# Polar and Apolar Demands on One Helical Face: Redesigning a Minibinder Against a Viral dATP/dGTP Diphosphohydrolase Domain

A helical surface that mixes oily, polar and charged side chains sets a binder two tasks at once. It must cover the apolar groups while giving the polar and charged ones suitable partners. The site examined here, on the dATP/dGTP diphosphohydrolase N-terminal domain-containing protein from Flaumdravirus, was of this kind. Tyr142, Met145, Leu146 and Leu150 offered apolar surface, several serines lay among them, and Arg143, Glu147 and Lys152 carried charge.

Target sequence: MYKVSDIEDTSNGKIYTVTDSGEGCLVLVSWADGAYGAGKTGYLRSTVESLVRSGRWKVVGDKTSDISITNFGTKADMGMYRPDIETRKVGKVPVHMAIDGFPLALFEVSKVMGWAADVKGYKLHDWRNLPDAGTALSSAGYRHMLENSLQKSQGLSATERVDHESGLIHLAHQAFNILAEMELVLGGKIA

The starting binder was a 64-residue minibinder that met the site with its first and third helices.

Starting binder sequence: SEEAKELFRINIQEFYNIVMPYLDDGMKAKDELRERLAQFRDKWGDQMSPEVLMLYNFMMGEAQ

Predicted complex (target, then binder):
Amino acid sequence: MYKVSDIEDTSNGKIYTVTDSGEGCLVLVSWADGAYGAGKTGYLRSTVESLVRSGRWKVVGDKTSDISITNFGTKADMGMYRPDIETRKVGKVPVHMAIDGFPLALFEVSKVMGWAADVKGYKLHDWRNLPDAGTALSSAGYRHMLENSLQKSQGLSATERVDHESGLIHLAHQAFNILAEMELVLGGKIA
Amino acid sequence: SEEAKELFRINIQEFYNIVMPYLDDGMKAKDELRERLAQFRDKWGDQMSPEVLMLYNFMMGEAQ
Repeated sequence: MYKVSDIEDTSNGKIYTVTDSGEGCLVLVSWADGAYGAGKTGYLRSTVESLVRSGRWKVVGDKTSDISITNFGTKADMGMYRPDIETRKVGKVPVHMAIDGFPLALFEVSKVMGWAADVKGYKLHDWRNLPDAGTALSSAGYRHMLENSLQKSQGLSATERVDHESGLIHLAHQAFNILAEMELVLGGKIA
Repeated sequence: SEEAKELFRINIQEFYNIVMPYLDDGMKAKDELRERLAQFRDKWGDQMSPEVLMLYNFMMGEAQ
């Protein structure tokens, strides 16, 4: 049983659908059309209640529904989120969706970066100044890819396939090297 | 199957031994790497495990 409310943001006239199971602390806010098409994100129920209480959001329809809802009512539906009326502004790149969408992966990449700083003695962001960085970063990523495949052939599970030196999974090392290379390409530092 | 797992183990170990030195050298000897990858393809043909075939195609592209 779900409470479904159509909500108008009084500041811009946009319509959202809020779906509330009554369980947990999250409600689902969804929209049919935006700059990047249909979308959805989780909000704290208390945040939605505050927006309605303040008059920023206006309930324009209520109903009860037995609808199937994905990404609703679990902590996995929520990374870090912002209590604004639209999960992103029209015409803006949705940075928060990228950060909030990968909390486990980003945490693991952060462990790789911390290991490099704390154990290998690299200064913060030293990879930005590597000579021949494009080749260095891509080759390091490929090494972890090959090590991961070799360990897979030995019967190790994805979380057991770790780099010998760091004890961190090869996937996290690969992801760091891909992100670092992409950062330098987009910043004009490498081709 | 155990036969497929053994094939994968042998196939990936040989591939690893060919490629890893060139990654360690920063891919400076791409022409030599392409030649050794072609020899690997000729040896294994249709007997490459699916994962190694994917890796072969990827590394051959990077060695261009």

All structures and binding effects below were computed from models, not measured, and are predictions only. Each candidate carried one replacement and was compared with the parent, the best design up to that point.

## 1. F8G

Phe8, on the binder's first helix, lay against target residues Lys152 and Ser153. The replacement, F8G, removed the whole aromatic side chain. Predicted affinity was lower, and the starting design remained the parent. The model could not place the altered binder reliably, so its new contacts are uncertain. Glycine has no side chain with which to cover this end of the site, and it also loosens helices; either could have contributed.

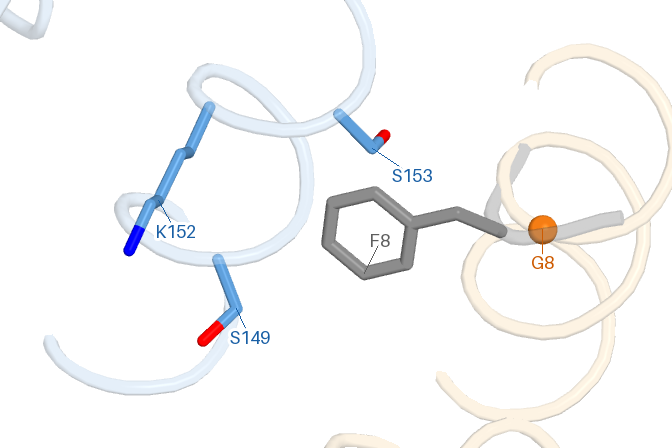
The F8G replacement, with the old side chain in gray, the new one in orange and target residues Ser149, Lys152 and Ser153 in blue. In every panel, a dashed line is a polar contact in that particular model; the discussion ignores those that don't recur across predictions.

## 2. L55N

Leu55, on the third helix, made apolar contact with the target's Met145. L55N put a polar amide in its place. Predicted affinity was higher, and the candidate became the parent. Asn55 hydrogen-bonded to the target's Tyr142 and Ser149, with a further hydrogen bond from its backbone to Tyr142. Nearby, Leu23 now touched Ser139, Glu51 touched Ser149 and Met54 touched Met145. The likely reason is that an amide can pair with polar groups that leucine leaves unsatisfied.

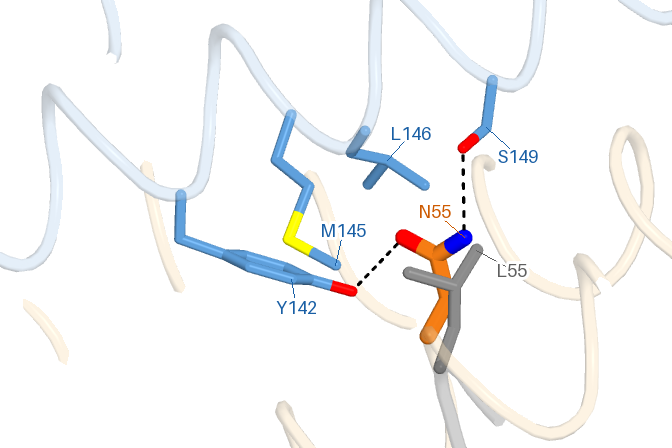
The L55N replacement, with target residues Tyr142, Met145, Leu146 and Ser149.

## 3. F58V

Phe58, one helical turn further along, rested on the target's Tyr142 and Met145. F58V kept the position apolar but made it much smaller. Against the parent, predicted affinity was again higher, and the valine was carried forward. Val58 still touched both residues, while Asn55 gained a contact with Met145 and Met54 lost its own. Apparently the bulk of the ring was not needed here, although the contacts alone do not show why valine should be preferred.

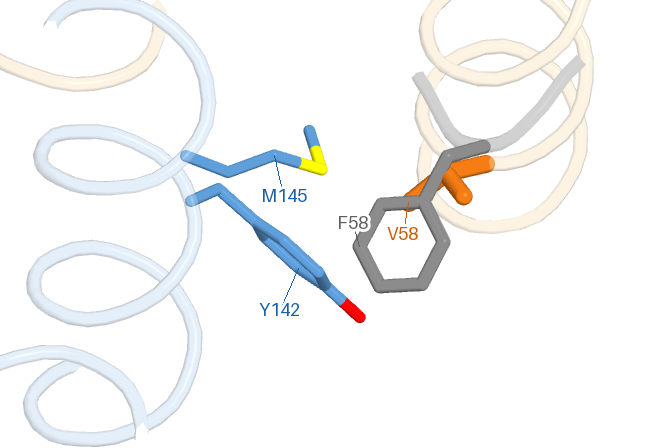
The F58V replacement, with target residues Tyr142 and Met145.

## 4. E51N

Glu51, on the third helix, formed a salt bridge with the target's Lys152 and both touched and hydrogen-bonded to Ser149. E51N retained polarity but removed the negative charge. This candidate's predicted affinity was lower, so the parent stood. Asn51 kept the hydrogen bond to Ser149 but lost the salt bridge. Leu23 and Met27 meanwhile picked up new contacts with the target, including a backbone hydrogen bond from Leu23 to Ser139. These did not make up the difference, which suggests that the charge opposite Lys152 mattered.

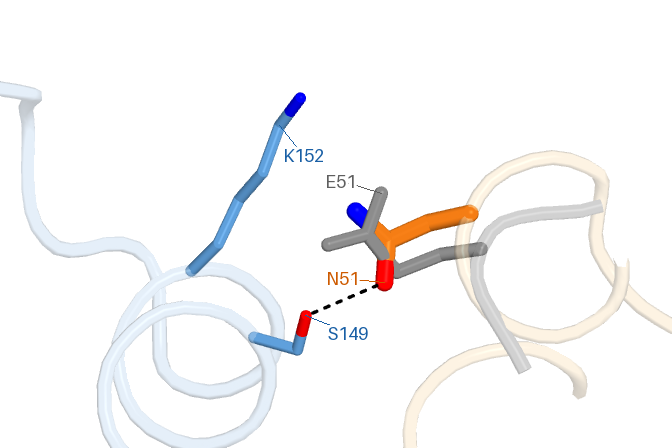
The E51N replacement, with target residues Ser149 and Lys152.

## 5. F15L

Phe15, on the first helix, sat against the target's Leu146. F15L exchanged the aromatic ring for a smaller aliphatic chain. Predicted affinity was higher, and the candidate became the parent. Leu15 held no lasting contact with the target, and the one gain was between Gln13 and Leu150. The listed contacts therefore do not explain the improvement.

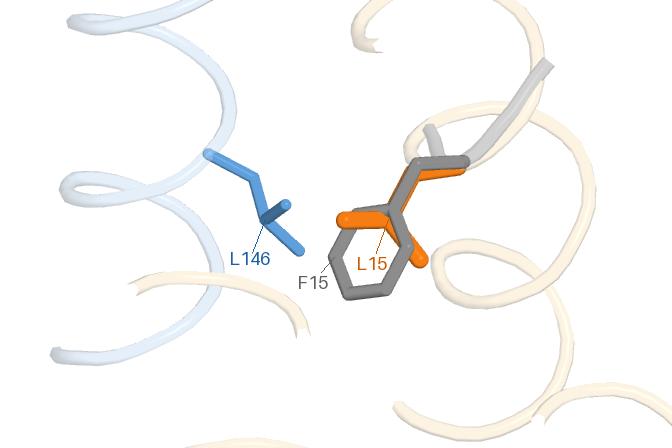
The F15L replacement, with target residue Leu146.

## 6. E62L

Glu62, near the end of the third helix, touched the target's Tyr142 and hydrogen-bonded to it. E62L offered an apolar side chain of moderate size instead. The result was a lower predicted affinity, and the parent was kept. Leu62 still touched Tyr142 but could not hydrogen-bond through its side chain. The binder also shifted on the target: Ile12 reached Leu146, while Leu23 lost Tyr142 and Asn55 lost Met145. Losing the polar partner for Tyr142 is a plausible cause, though the shift clouds the comparison.

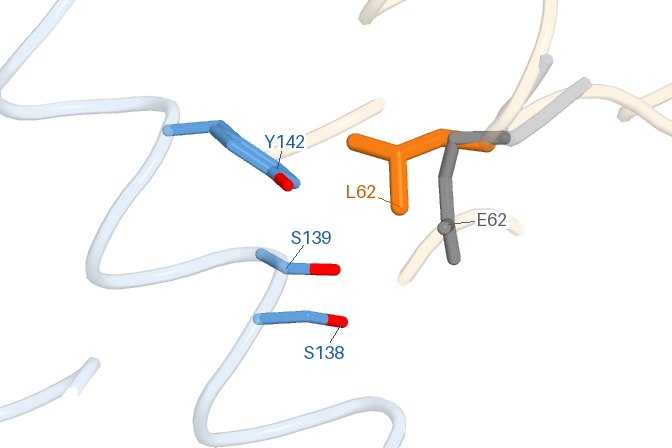
The E62L replacement, with the old binder laid onto the new pose and target residues Ser138, Ser139 and Tyr142.

## 7. I12M

Ile12, on the first helix, lay over the target's Ser149 and Leu150. I12M replaced a branched side chain with a longer, more flexible one. Predicted affinity was higher than the parent's, and the methionine was retained. Met12 kept both contacts and added Ser153, consistent with its greater reach. The binder also shifted, bringing Ala4 to the target's Tyr36 and Arg41 to its Thr41, so the gain may not belong to Met12's own contacts alone.

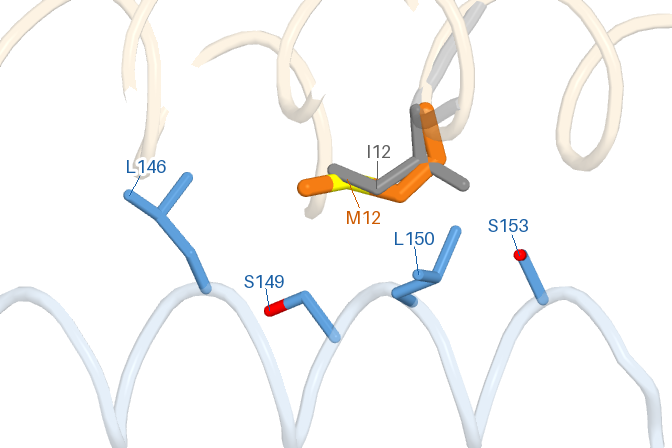
The I12M replacement, with the old binder laid onto the new pose and target residues Leu146, Ser149, Leu150 and Ser153.

## 8. E51L

Position 51 was varied again. Glu51 still bridged to the target's Lys152 and hydrogen-bonded to Ser149; E51L removed both charge and polarity. Predicted affinity was lower, and the parent was unchanged. Leu51 touched Ser149 and Lys152 but offered neither polar interaction. The pose moved as well, and the outlying contacts of Ala4 and Arg41 disappeared. As with asparagine, the missing negative charge is the likeliest reason.

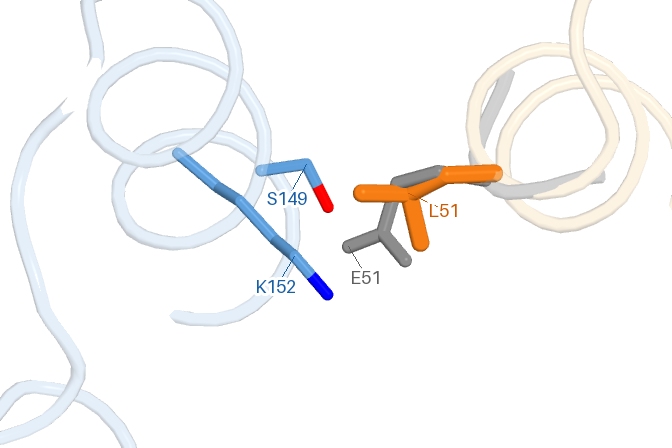
The E51L replacement, with target residues Ser149 and Lys152.

## 9. M54Y

Met54, on the third helix, made only marginal contact with the target's Met145 and Ser149. M54Y introduced a large aromatic side chain. Predicted affinity was essentially unchanged, and the parent was kept. Tyr54 settled more firmly against Met145, while Arg41 lost Thr41. The added aromatic contact evidently brought little net benefit.

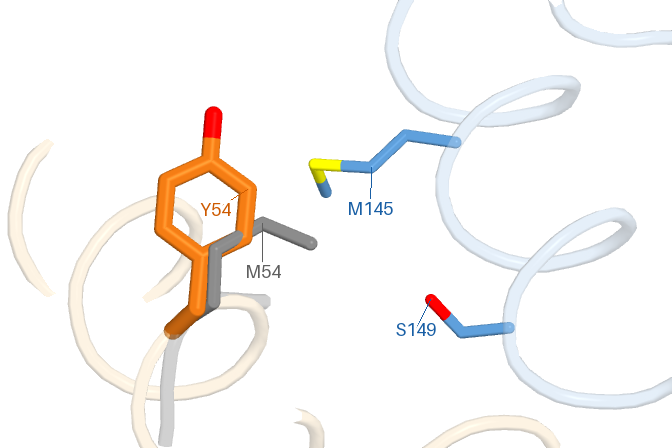
The M54Y replacement, with target residues Met145 and Ser149.

## 10. D24Q

Asp24, at the end of the first helix, formed a salt bridge with the target's Arg143. D24Q kept a polar side chain but gave up its charge. Predicted affinity stayed about level with the parent, which was not replaced. Gln24 made no lasting contact with the target. This salt bridge therefore seems to have contributed little, perhaps because water can also satisfy exposed charges.

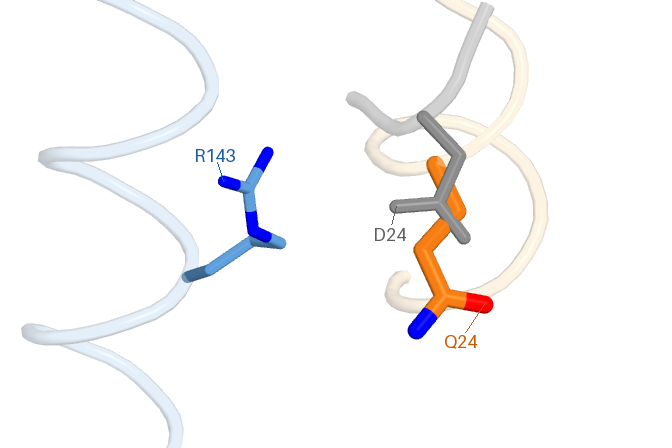
The D24Q replacement, with target residue Arg143.

## 11. R9K

Arg9, on the first helix, grazed the target's Ser153. R9K preserved the positive charge in a different side chain. There was no appreciable change in predicted affinity, and the parent remained. Lys9 made the same slight contact, as might be expected of so conservative a replacement at the edge of the site.

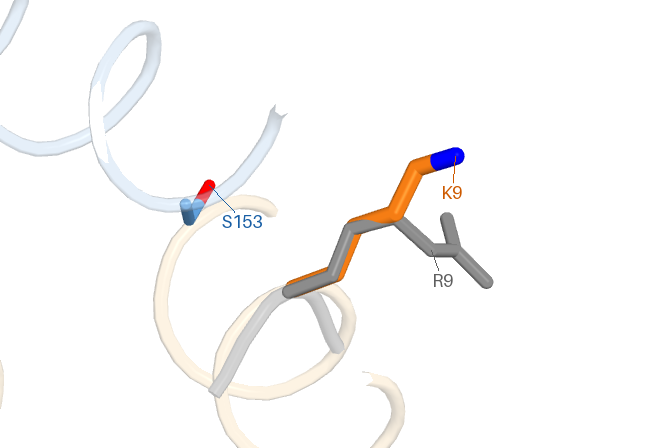
The R9K replacement, with target residue Ser153.

## 12. N55T

Asn55, introduced earlier, now touched the target's Met145 and Leu146 and hydrogen-bonded to Ser149. N55T substituted a shorter, branched polar residue. Predicted affinity was much lower, and the parent was retained. Thr55 came only marginally near those three residues and lost the hydrogen bond. The pose shifted too, costing Met12 its contact with Leu150 and Ala4 its contacts with Tyr36. Threonine has a hydroxyl but no amide, and polarity alone was apparently not enough.

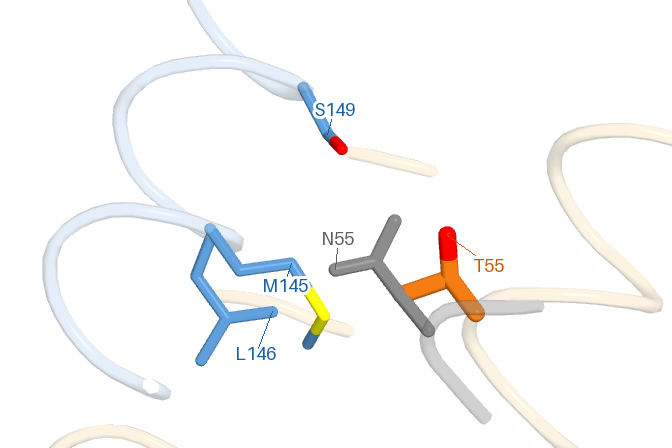
The N55T replacement, with target residues Met145, Leu146 and Ser149.

## 13. A38I

Ala38, on the second helix, had no lasting contact with the target. A38I added apolar bulk there. Predicted affinity was about the same, and the parent was kept. Ile38 made no lasting contact either, although Ala4 lost Tyr36 and Arg41 lost Thr41. Those outlying contacts thus appear to have carried little weight.

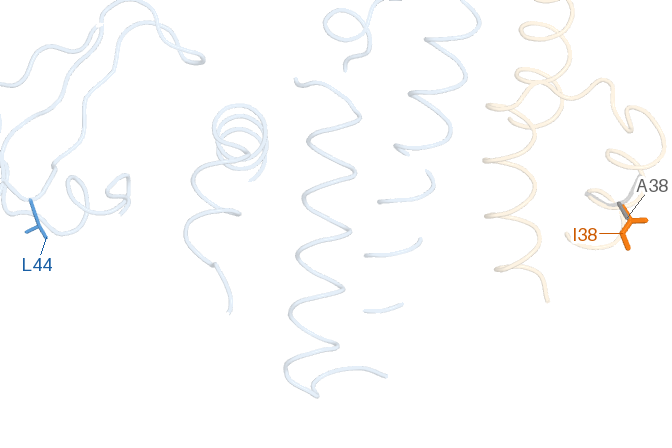
The A38I replacement, with target residue Leu44.

## 14. D25E

Asp25, at the end of the first helix, also lacked lasting contact with the target. D25E kept the negative charge on a slightly longer side chain. Predicted affinity was higher, and the candidate became the parent. Glu25 itself still touched nothing on the target, but neighboring Met27 gained contacts with Ser138, Ser139 and Tyr142, while Leu23 lost its packing against Ser139. Any benefit was presumably indirect, and the contacts do not reveal how it arose.

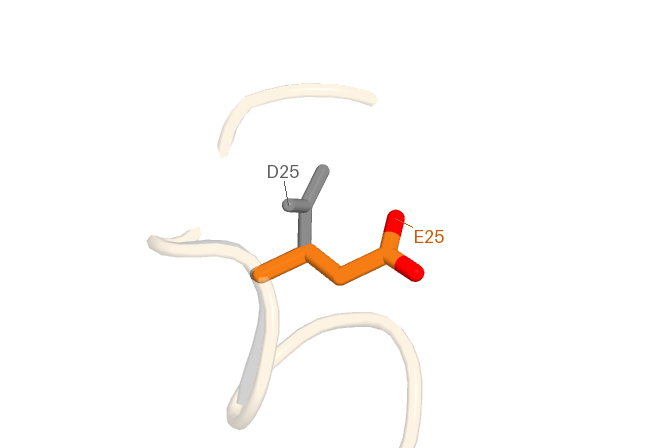
The D25E replacement, with no target residue close enough to be drawn.

## 15. L23R

Leu23, on the first helix, packed against the target's Tyr142 and Arg143 and made a backbone hydrogen bond to Ser139. L23R replaced an apolar side chain with a long, positively charged one. Predicted affinity was much lower, and the parent stood. Arg23 still touched Arg143, but the contacts with Tyr142 and Ser139 were gone, as were Met20's contact and Asp24's salt bridge with Arg143. Placing two positive charges side by side is the probable fault.

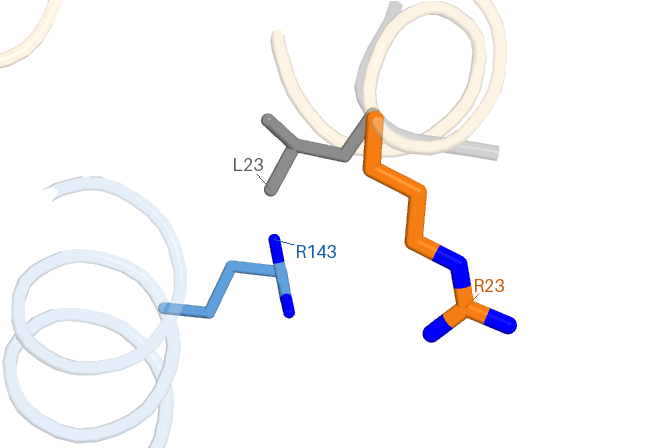
The L23R replacement, with the old binder laid onto the new pose and target residue Arg143.

## The final design

The best design overall was the D25E candidate, which combined I12M, F15L, D25E, L55N and F58V. Its predicted affinity was far higher than that of the starting binder, and its modeled interface was confident.

Final binder sequence: SEEAKELFRINMQELYNIVMPYLDEGMKAKDELRERLAQFRDKWGDQMSPEVLMNYNVMMGEAQ

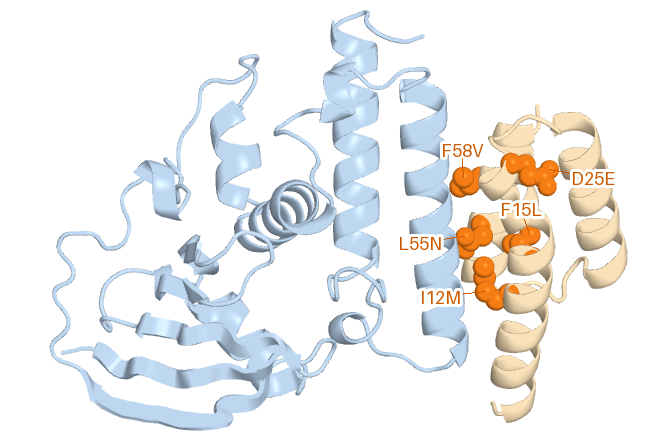
The whole final complex, with the target in pale blue, the binder in pale orange and the side chains that differ from the start as orange spheres.

## What this target wants from a binder

The predictions favor an apolar first helix and a more polar third helix. On the first, they favor phenylalanine over glycine at position 8, beside Lys152 and Ser153, and methionine over isoleucine at 12. Position 23 calls for an apolar residue: leucine suited Tyr142 and Arg143, whereas arginine was strongly disfavored.

On the third helix, glutamate is favored at 51, facing Lys152 and Ser149, since both asparagine and leucine lowered predicted affinity. At 55, asparagine was preferred to leucine and strongly to threonine, so an amide near Ser149 is favored over either a purely apolar or a merely polar side chain. Compact valine at 58 and glutamate at 62 suited the surface around Tyr142 better than phenylalanine and leucine, respectively.

Leucine at 15 and glutamate at 25 were also favored, but for reasons the contacts leave open. Positions 9, 24, 38 and 54 tolerated the single replacement tried at each. The changes to avoid are those that strip the negative charge facing Lys152, add positive charge beside Arg143, or remove the polar partners of Ser149 and Tyr142.